# Shaping a nanobody against an HK97-gp10 tail component

Our target was a bacteriophage HK97-gp10 tail component from Geodermatophilaceae, possibly just one domain of the full protein. The site lay along a helix that mixed small, hydrophobic and charged side chains, and extended onto a neighbouring loop.

The target sequence: MPRPDIRVQIMRDGTGNAIRMTDEAVTLLVAEATAAVEGFAKIELDELVYSQPPAPSGYVRTGHLLNSVGHRLTGPTEGEVFASAEYAVHVHEGSVHNTPAKPFLVNALRREKRRTPARARRIARQLGLTQ

The starting binder, a 116-residue nanobody: QVQLVESGGGLVRTGGSLRLSCAASGSTSGIYSFKWYRQAPGLQREWIATIRSDGRTNYASSVEGRFTGSRENEETVYLYLNNLEPEDTAVYYCEVFDTETFKFYWGQGTQVTVSS

Predicted complex (target, then binder):
């Protein structure tokens, strides 16, 4: 029932472009960025985890970690992206035994941060805020 | 704004082969990678393959060595199913993540049935 999971938060302060934005624009920006981070996290898993040959430990590629990645909006200006597979923390942080860290959520957040300015500008245009 | 259509499913005997295809249409310029899943009756949907944007492929262990994905172009991928077994009977779905809308899109699925 309770399991270790890992998550990242997407919030108004973390969008990096709140100037000139209404509450409506921030809400759309956070929702879209949160969904984007989930998608980027799955891309990172494809590249970091599922592209590798099995480690000497012999773990099996079932897709369980991939399927455990999701997002939720936790408020009008707040979202999170998580991975709920029981071993997600060890994949993300690495293990003492044999696996280097594969920080797919942090990398996904980094990908989105590079895109946030363009996303914010597009949303502002859609809402008529940059006439 | 991406639509996906799977095709190529059918009835085949154990040991047989099929080629599935997934064709994307609509606003396809943001498609990054294609994924294949399958769902057998009474089971959860299972990831089986990814065809990455550069054409490289990743497989679930359950199908590695028997199934091969390939990318024809930005909008169309194939999944070659070889040495099929009754346990491969399922509806096969493709999925994309679109980096322009940041949404996941799924096809309706194509049925594969493997008889003994």
């Amino acid at each position: 029932m309770p399991r270790p999971d890992i998550r990242v938060q997407i919030m108004r302060d973390g969008t990096g472009n709140a100037i000139r934005m209404t509450d409506e624009a921030v809400t759309l920006l956070v929702a879209e960025a949160t969904a984007a981070v989930e998608g980027f996290a799955k891309i990172e898993l494809d590249e970091l985890v599922y592209s590798q040959p099995p480690a000497p430990s012999g773990y099996v590629r079932t897709g369980h970690l991939l399927n455990s990645v999701g997002h939720r909006l936790t408020g009008p200006t707040e979202g999170e992206v998580f991975a709920s597979a029981e071993y997600a923390v060890h994949v993300h942080e690495g293990s003492v035994h044999n696996t280097p860290a594969k920080p797919f959520l942090v990398n996904a957040l980094r990908r989105e941060k590079r895109r946030t300015p363009a996303r914010a500008r597009r949303i502002a245009r859609q809402l008529g805020l940059t006439q | 704004q991406v639509q996906l259509v799977e095709s190529g499913g059918g009835l085949v005997r154990t040991g047989g082969s099929l080629r599935l295809s997934c064709a994307a249409s609509g606003s396809t310029s943001g498609i990054y990678s294609f994924k294949w899943y399958r769902q057998a009756p009474g089971l959860q949907r299972e990831w089986i393959a990814t065809i990455r944007s550069d054409g490289r492929t990743n497989y679930a262990s359950s199908v590695e060595g028997r199934f091969t994905g390939s990318r024809e172009n930005e909008e169309t991928v194939y999944l070659y199913l070889n040495n099929l077994e009754p346990e491969d009977t399922a509806v096969y779905y493709c999925e994309v993540f679109d980096t322009e809308t940041f949404k996941f899109y799924w096809g309706q699925g194509t049925q594969v049935t493997v008889s003994s």

Residues are numbered sequentially along each chain, without an antibody scheme. Every structure and every change in binding was predicted computationally, and none was confirmed by measurement.

At the outset, the binder's CDR3 laid F97, F102 and F104 against the target helix. Binder K35, T50 and N58 gathered around target D46, while framework residues, including W47 and S61, met the region around target R61. Each step mutated the best design so far, which I'll call the working design.

## 1. Y32V and F102W

Our first entry, Y32V in CDR1 with F102W in CDR3, was a large predicted regression from the start. Binder Y32 had rested on target I43, and binder F102 on target E32, A36 and R119. The variant could not be placed reliably. Tryptophan may have been too bulky, but the two effects could not be separated, and neither mutation was kept.

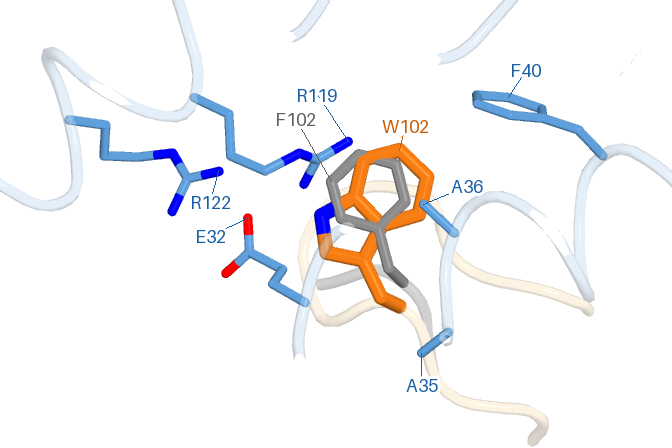
F102W, with the old side chain in gray, the new one in orange, and target residues including E32, A36 and R119 in blue. Dashes in these pictures mark polar contacts in a single prediction; the discussion ignores those that don't recur across predictions.

## 2. R52D and F97E

The binder with R52D in CDR2 and F97E in CDR3 was a far weaker predicted hit, and was dropped. Binder R52 had only grazed target D46, E47 and S51, while binder F97 had covered target G39 and I43. No dependable binding arrangement emerged. Plausibly, one new carboxylate faced an acidic patch and the other a nonpolar surface, and either could have been costly.

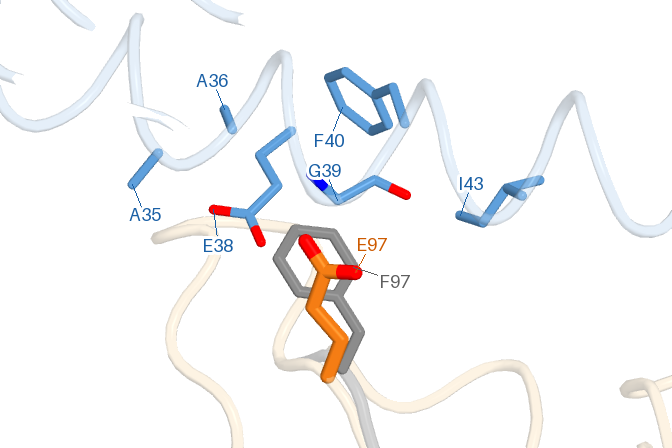
F97E, overlaid on the earlier design's pose, near target G39, F40 and I43.

## 3. Y59R

My read on Y59R in CDR2, from the prediction, was a gain in affinity. Both the old and new residues hydrogen-bonded to target R61 through their backbone, so the contacts did not explain the improvement. Y59R entered the working design.

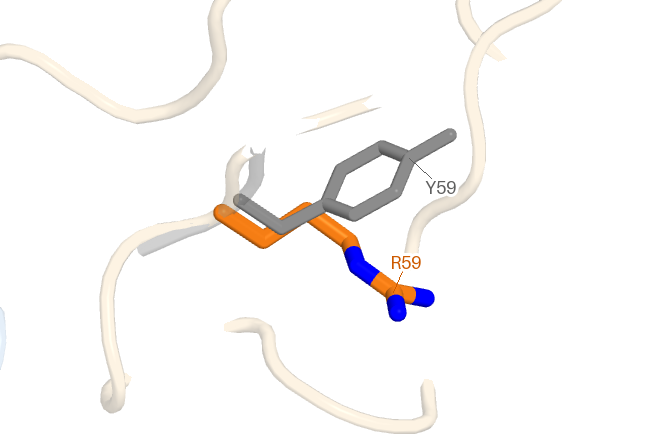
Y59R, with no target residue close enough to be drawn.

## 4. F97L

The F97L variant showed reduced binding in the model. The binder's phenylalanine had spanned target G39, F40 and I43, whereas leucine reached only G39. Binder F102 also lost touch with target E32 and R119. Glycine leaves an open patch on a helix, and a broad ring probably covered it better. F97 stayed.

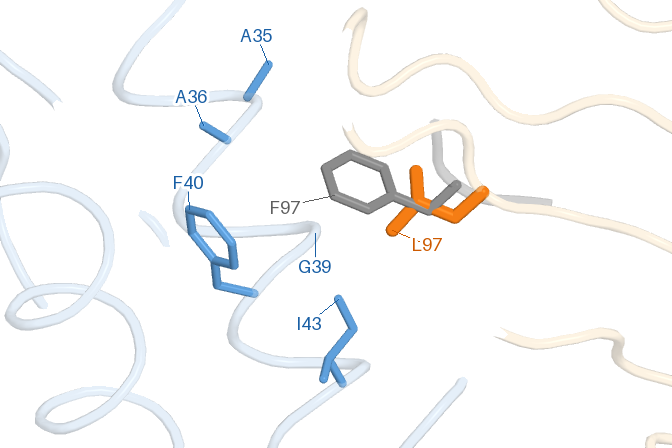
F97L beside target G39, F40 and I43.

## 5. Y32Q

Predicted affinity following Y32Q turned out about the same. In the working design, binder Y32 leaned on target I43 and hydrogen-bonded to target E47. Glutamine merely brushed I43, and the hydrogen bond from binder T50 to target D46 disappeared too. Those contacts apparently contributed little on balance. The mutation was not carried forward.

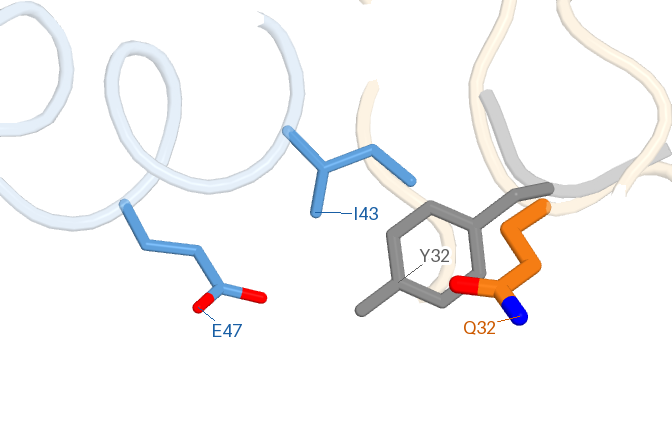
Y32Q with target I43 and E47.

## 6. N58V

Compared with the working design, the binder carrying N58V in CDR2 showed a large loss of computed affinity. Asparagine had hydrogen-bonded to the backbone of target D46 while touching target Y50 and S51. Valine kept those two neighbours and added target R61, but its side chain could form no hydrogen bond. The extra packing seemed a poor substitute, and N58 remained.

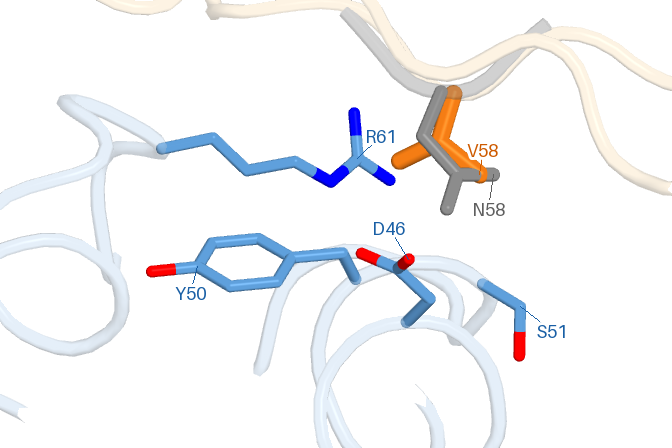
N58V among target D46, Y50, S51 and R61.

## 7. T99Q

The next entry, T99Q in CDR3, brought essentially no predicted change. Threonine had made no consistent contact, and the longer glutamine reached target F40. Meanwhile, binder T50 lost its hydrogen bond to target D46. Both changes may simply have been minor, and the working design kept T99.

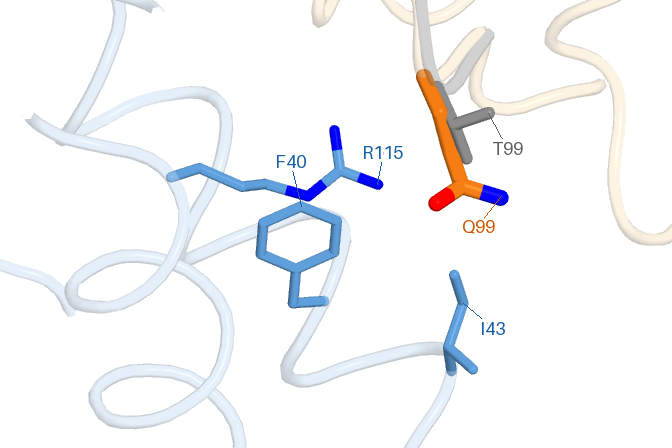
T99Q near target F40, I43 and R115.

## 8. Y32P and F102I

With Y32P and F102I, the binder was a stronger predicted hit. Proline still lay against target I43, but gave up the hydrogen bond to target E47. Isoleucine retained target E32, A36 and R119 and added A35. The hydrogen bond between binder T50 and target D46 was lost.

A compact, branched side chain may have fitted the two target alanines more snugly, though the gain could also have come from proline stiffening CDR1. Both mutations joined Y59R in the working design.

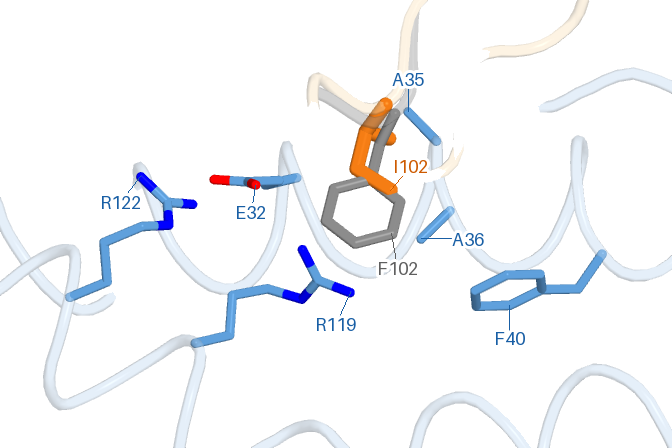
F102I against target E32, A35, A36 and R119.

## 9. N58I and I102F

I read the prediction for N58I with I102F as a large loss in affinity. Isoleucine at binder position 58 touched target D46, Y50, S51 and R61, but lacked the hydrogen bond to the D46 backbone. The restored phenylalanine traded target A35 for F40. Elsewhere, binder T99 lost a contact it had by then made with target F40, and binder W47 gained target T62.

The missing hydrogen bond echoed N58V, although the reversion could have contributed as well. Neither mutation was kept.

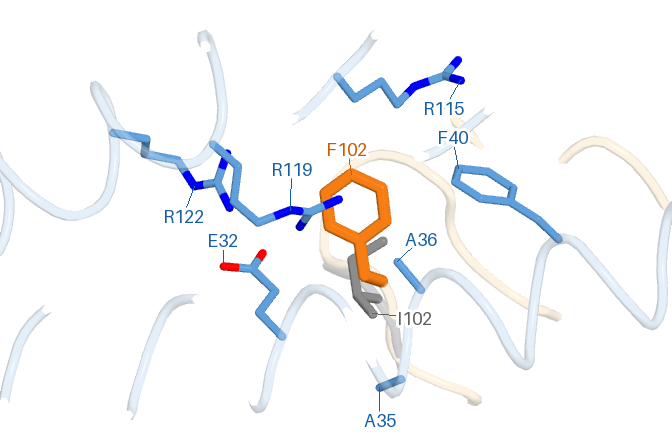
I102F near target E32, A35, A36, F40 and R119.

## 10. T50Q and R52K

The variant with T50Q and R52K, both in CDR2, showed greatly reduced predicted binding. Binder T50 had sat against target D46, with binder R52 at the fringe of the interface. The new complex was too uncertain to read contacts from. Since lysine preserved the charge, I suspected crowding by the longer glutamine, but this pair could not establish that. Both were discarded.

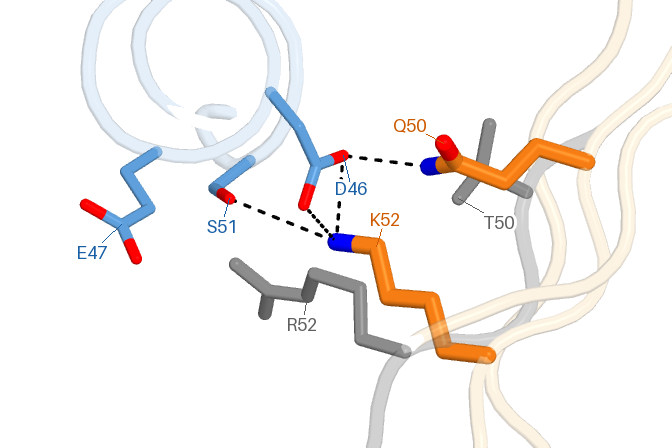
R52K and T50Q beside target D46, E47 and S51.

## 11. T50M

Modelled affinity after T50M came out far lower. Methionine kept the contact with target D46 and extended to target Y50 and S51. Binder N58 switched its hydrogen bond from the backbone of target D46 to that of Y50, and binder I102 lost target E32. A new hydrogen bond from binder S33 to target D46 did not rescue the variant. The longer side chain seemed to have pushed the interface out of register, and T50 stayed.

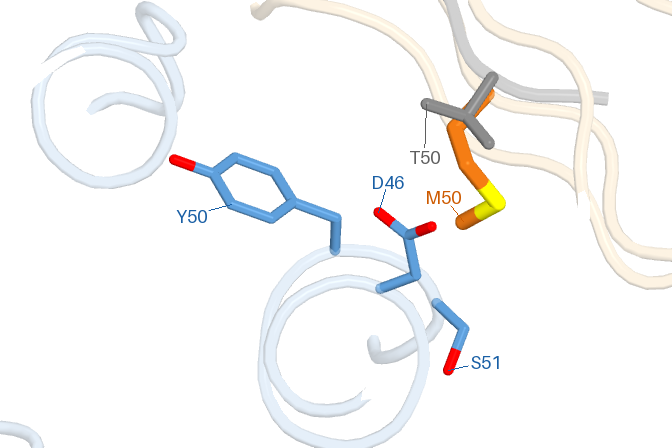
T50M with target D46, Y50 and S51.

## 12. K35Y and F104N

Against the working design, the binder carrying K35Y in CDR1 and F104N in CDR3 showed a steep loss of predicted affinity. Binder K35 had formed a salt bridge with target D46 and touched target L66, while binder F104 had lain on target E38 and K42. The variant found no convincing position on the target. Losing the charge pair, the ring or both could have been responsible, and neither mutation went forward.

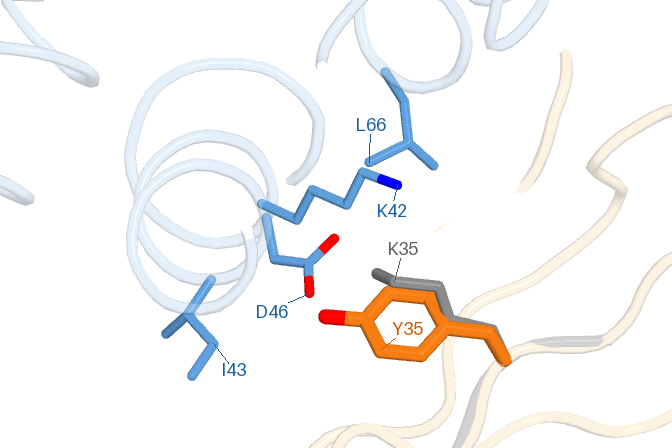
K35Y, overlaid on the earlier design's pose, near target K42, I43, D46 and L66.

## 13. F104Y

This entry, F104Y, was a predicted improvement on the working design. The ring still rested on target K42, and the packing against target E38 became a hydrogen bond. Tyrosine probably suited this spot because it offered a flat face to the lysine's hydrocarbon stem and a hydroxyl to the glutamate. F104Y was carried forward.

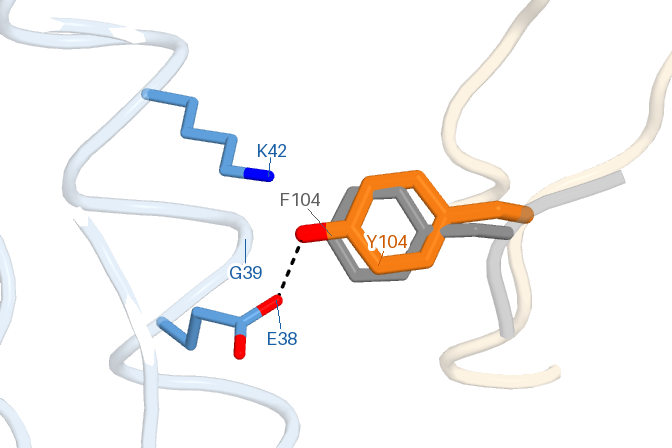
F104Y alongside target E38, G39 and K42.

## 14. R59K and F97Y

The binder with R59K and F97Y was a much weaker hit in the model. By now binder R59 only skimmed target R61, and lysine did the same. Tyrosine at binder position 97 stayed on target G39 and hydrogen-bonded to the backbone of target A36, but lost F40 and I43. Binder T50 regained its hydrogen bond to target D46.

The lost hydrophobic packing looked the likelier cause, though F97Y was not tested alone. The working design was unchanged.

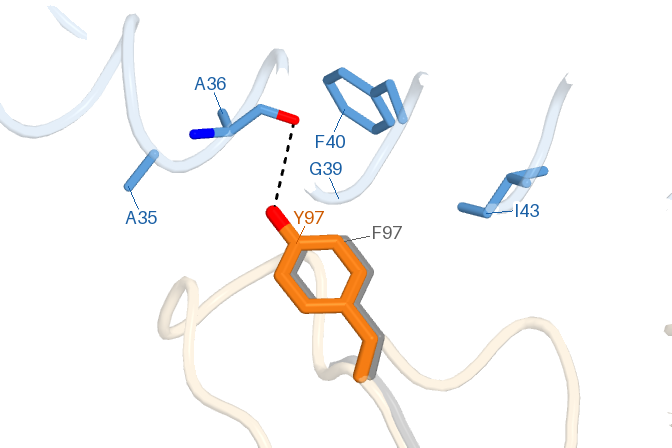
F97Y near target A36, G39, F40 and I43.

## 15. F97T

My read on F97T was a large drop in expected affinity. With the ring that had covered target G39, F40 and I43 removed, the binder could not be positioned with confidence. Threonine was probably too small and too polar for that surface, so F97 was retained.

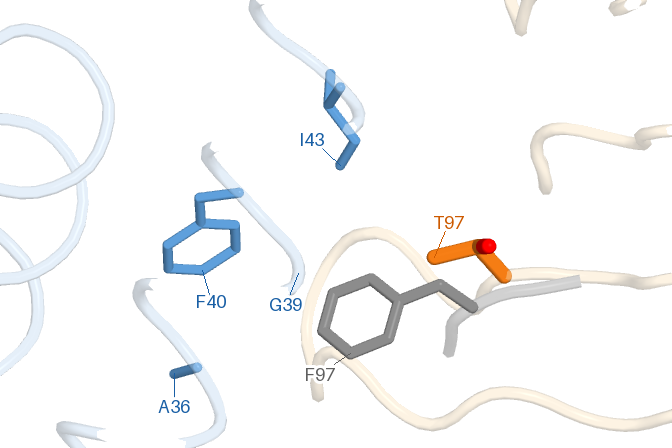
F97T, overlaid on the earlier design's pose, with target A36, G39, F40 and I43.

## 16. K35Y

The variant with K35Y alone showed sharply reduced computed binding. Tyrosine touched target D46 and hydrogen-bonded to it, but the salt bridge and the contact with target L66 were gone. Binder I102 also lost target E32.

Several contacts appeared: binder T50 hydrogen-bonded to target D46, binder F97 reached target A36, and binder Y104 settled against target E38. They apparently could not make up for replacing a slender, charged side chain with a bulky neutral one. K35 stayed.

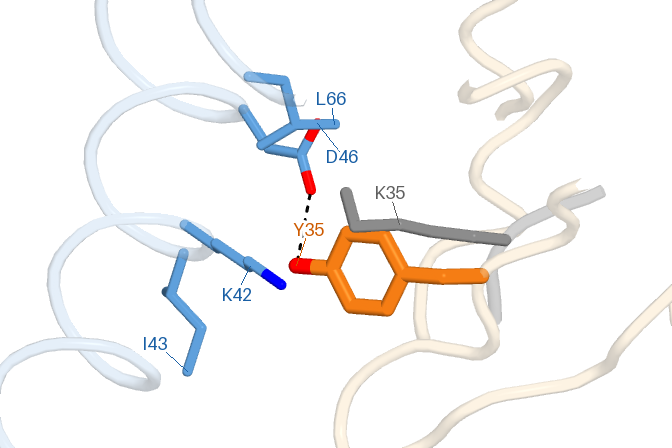
K35Y among target K42, I43, D46 and L66.

## 17. F97Y and I102Q

Predicted affinity following F97Y with I102Q turned out far lower. Binder F97 had covered target G39, F40 and I43, and binder I102 had covered target E32, A35 and A36. No trustworthy complex emerged for comparison. Both mutations put polar groups where nonpolar side chains had met the helix, a plausible but unproven explanation. Neither was kept.

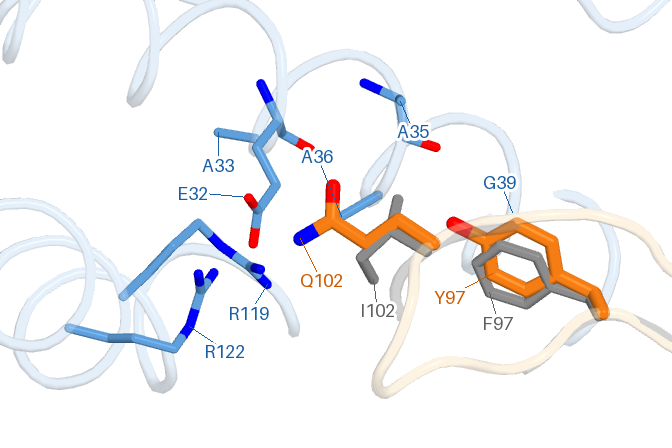
F97Y and I102Q, overlaid on the earlier design's pose, near target E32, A35, A36 and G39.

## The resulting design

The best design carried Y32P, Y59R, F102I and F104Y, and was predicted to bind far better than the start.

Its sequence: QVQLVESGGGLVRTGGSLRLSCAASGSTSGIPSFKWYRQAPGLQREWIATIRSDGRTNRASSVEGRFTGSRENEETVYLYLNNLEPEDTAVYYCEVFDTETIKYYWGQGTQVTVSS

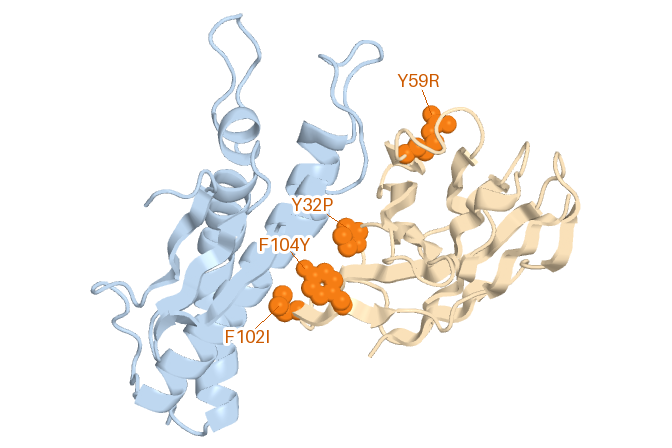
The whole final complex, with the target in pale blue, the binder in pale orange and the side chains that differ from the start as orange spheres.

## What this target wanted from a binder

Around target D46, the predictions favored a precise polar arrangement: lysine at binder position 35 for the salt bridge, asparagine at 58 for the hydrogen bond to the target backbone, and a small residue such as threonine at 50, whose own hydrogen bond seemed dispensable. Binder W47 and S61 held the region around target R61, though neither was varied.

Along the helix, they favored phenylalanine at binder position 97 over target G39, F40 and I43, and tyrosine at binder position 104 beside target E38 and K42. Isoleucine at binder position 102, on target A35 and A36, was favored together with proline at binder position 32. Arginine at binder position 59 helped for no evident structural reason.

The predictions argued against trading the binder's charge at 35 for a ring, lengthening 50, putting branched hydrophobic residues at 58, or making 97 smaller or more polar. Several such variants gained new contacts and still fared much worse, so the favored approach was to preserve those central positions and refine the ones around them.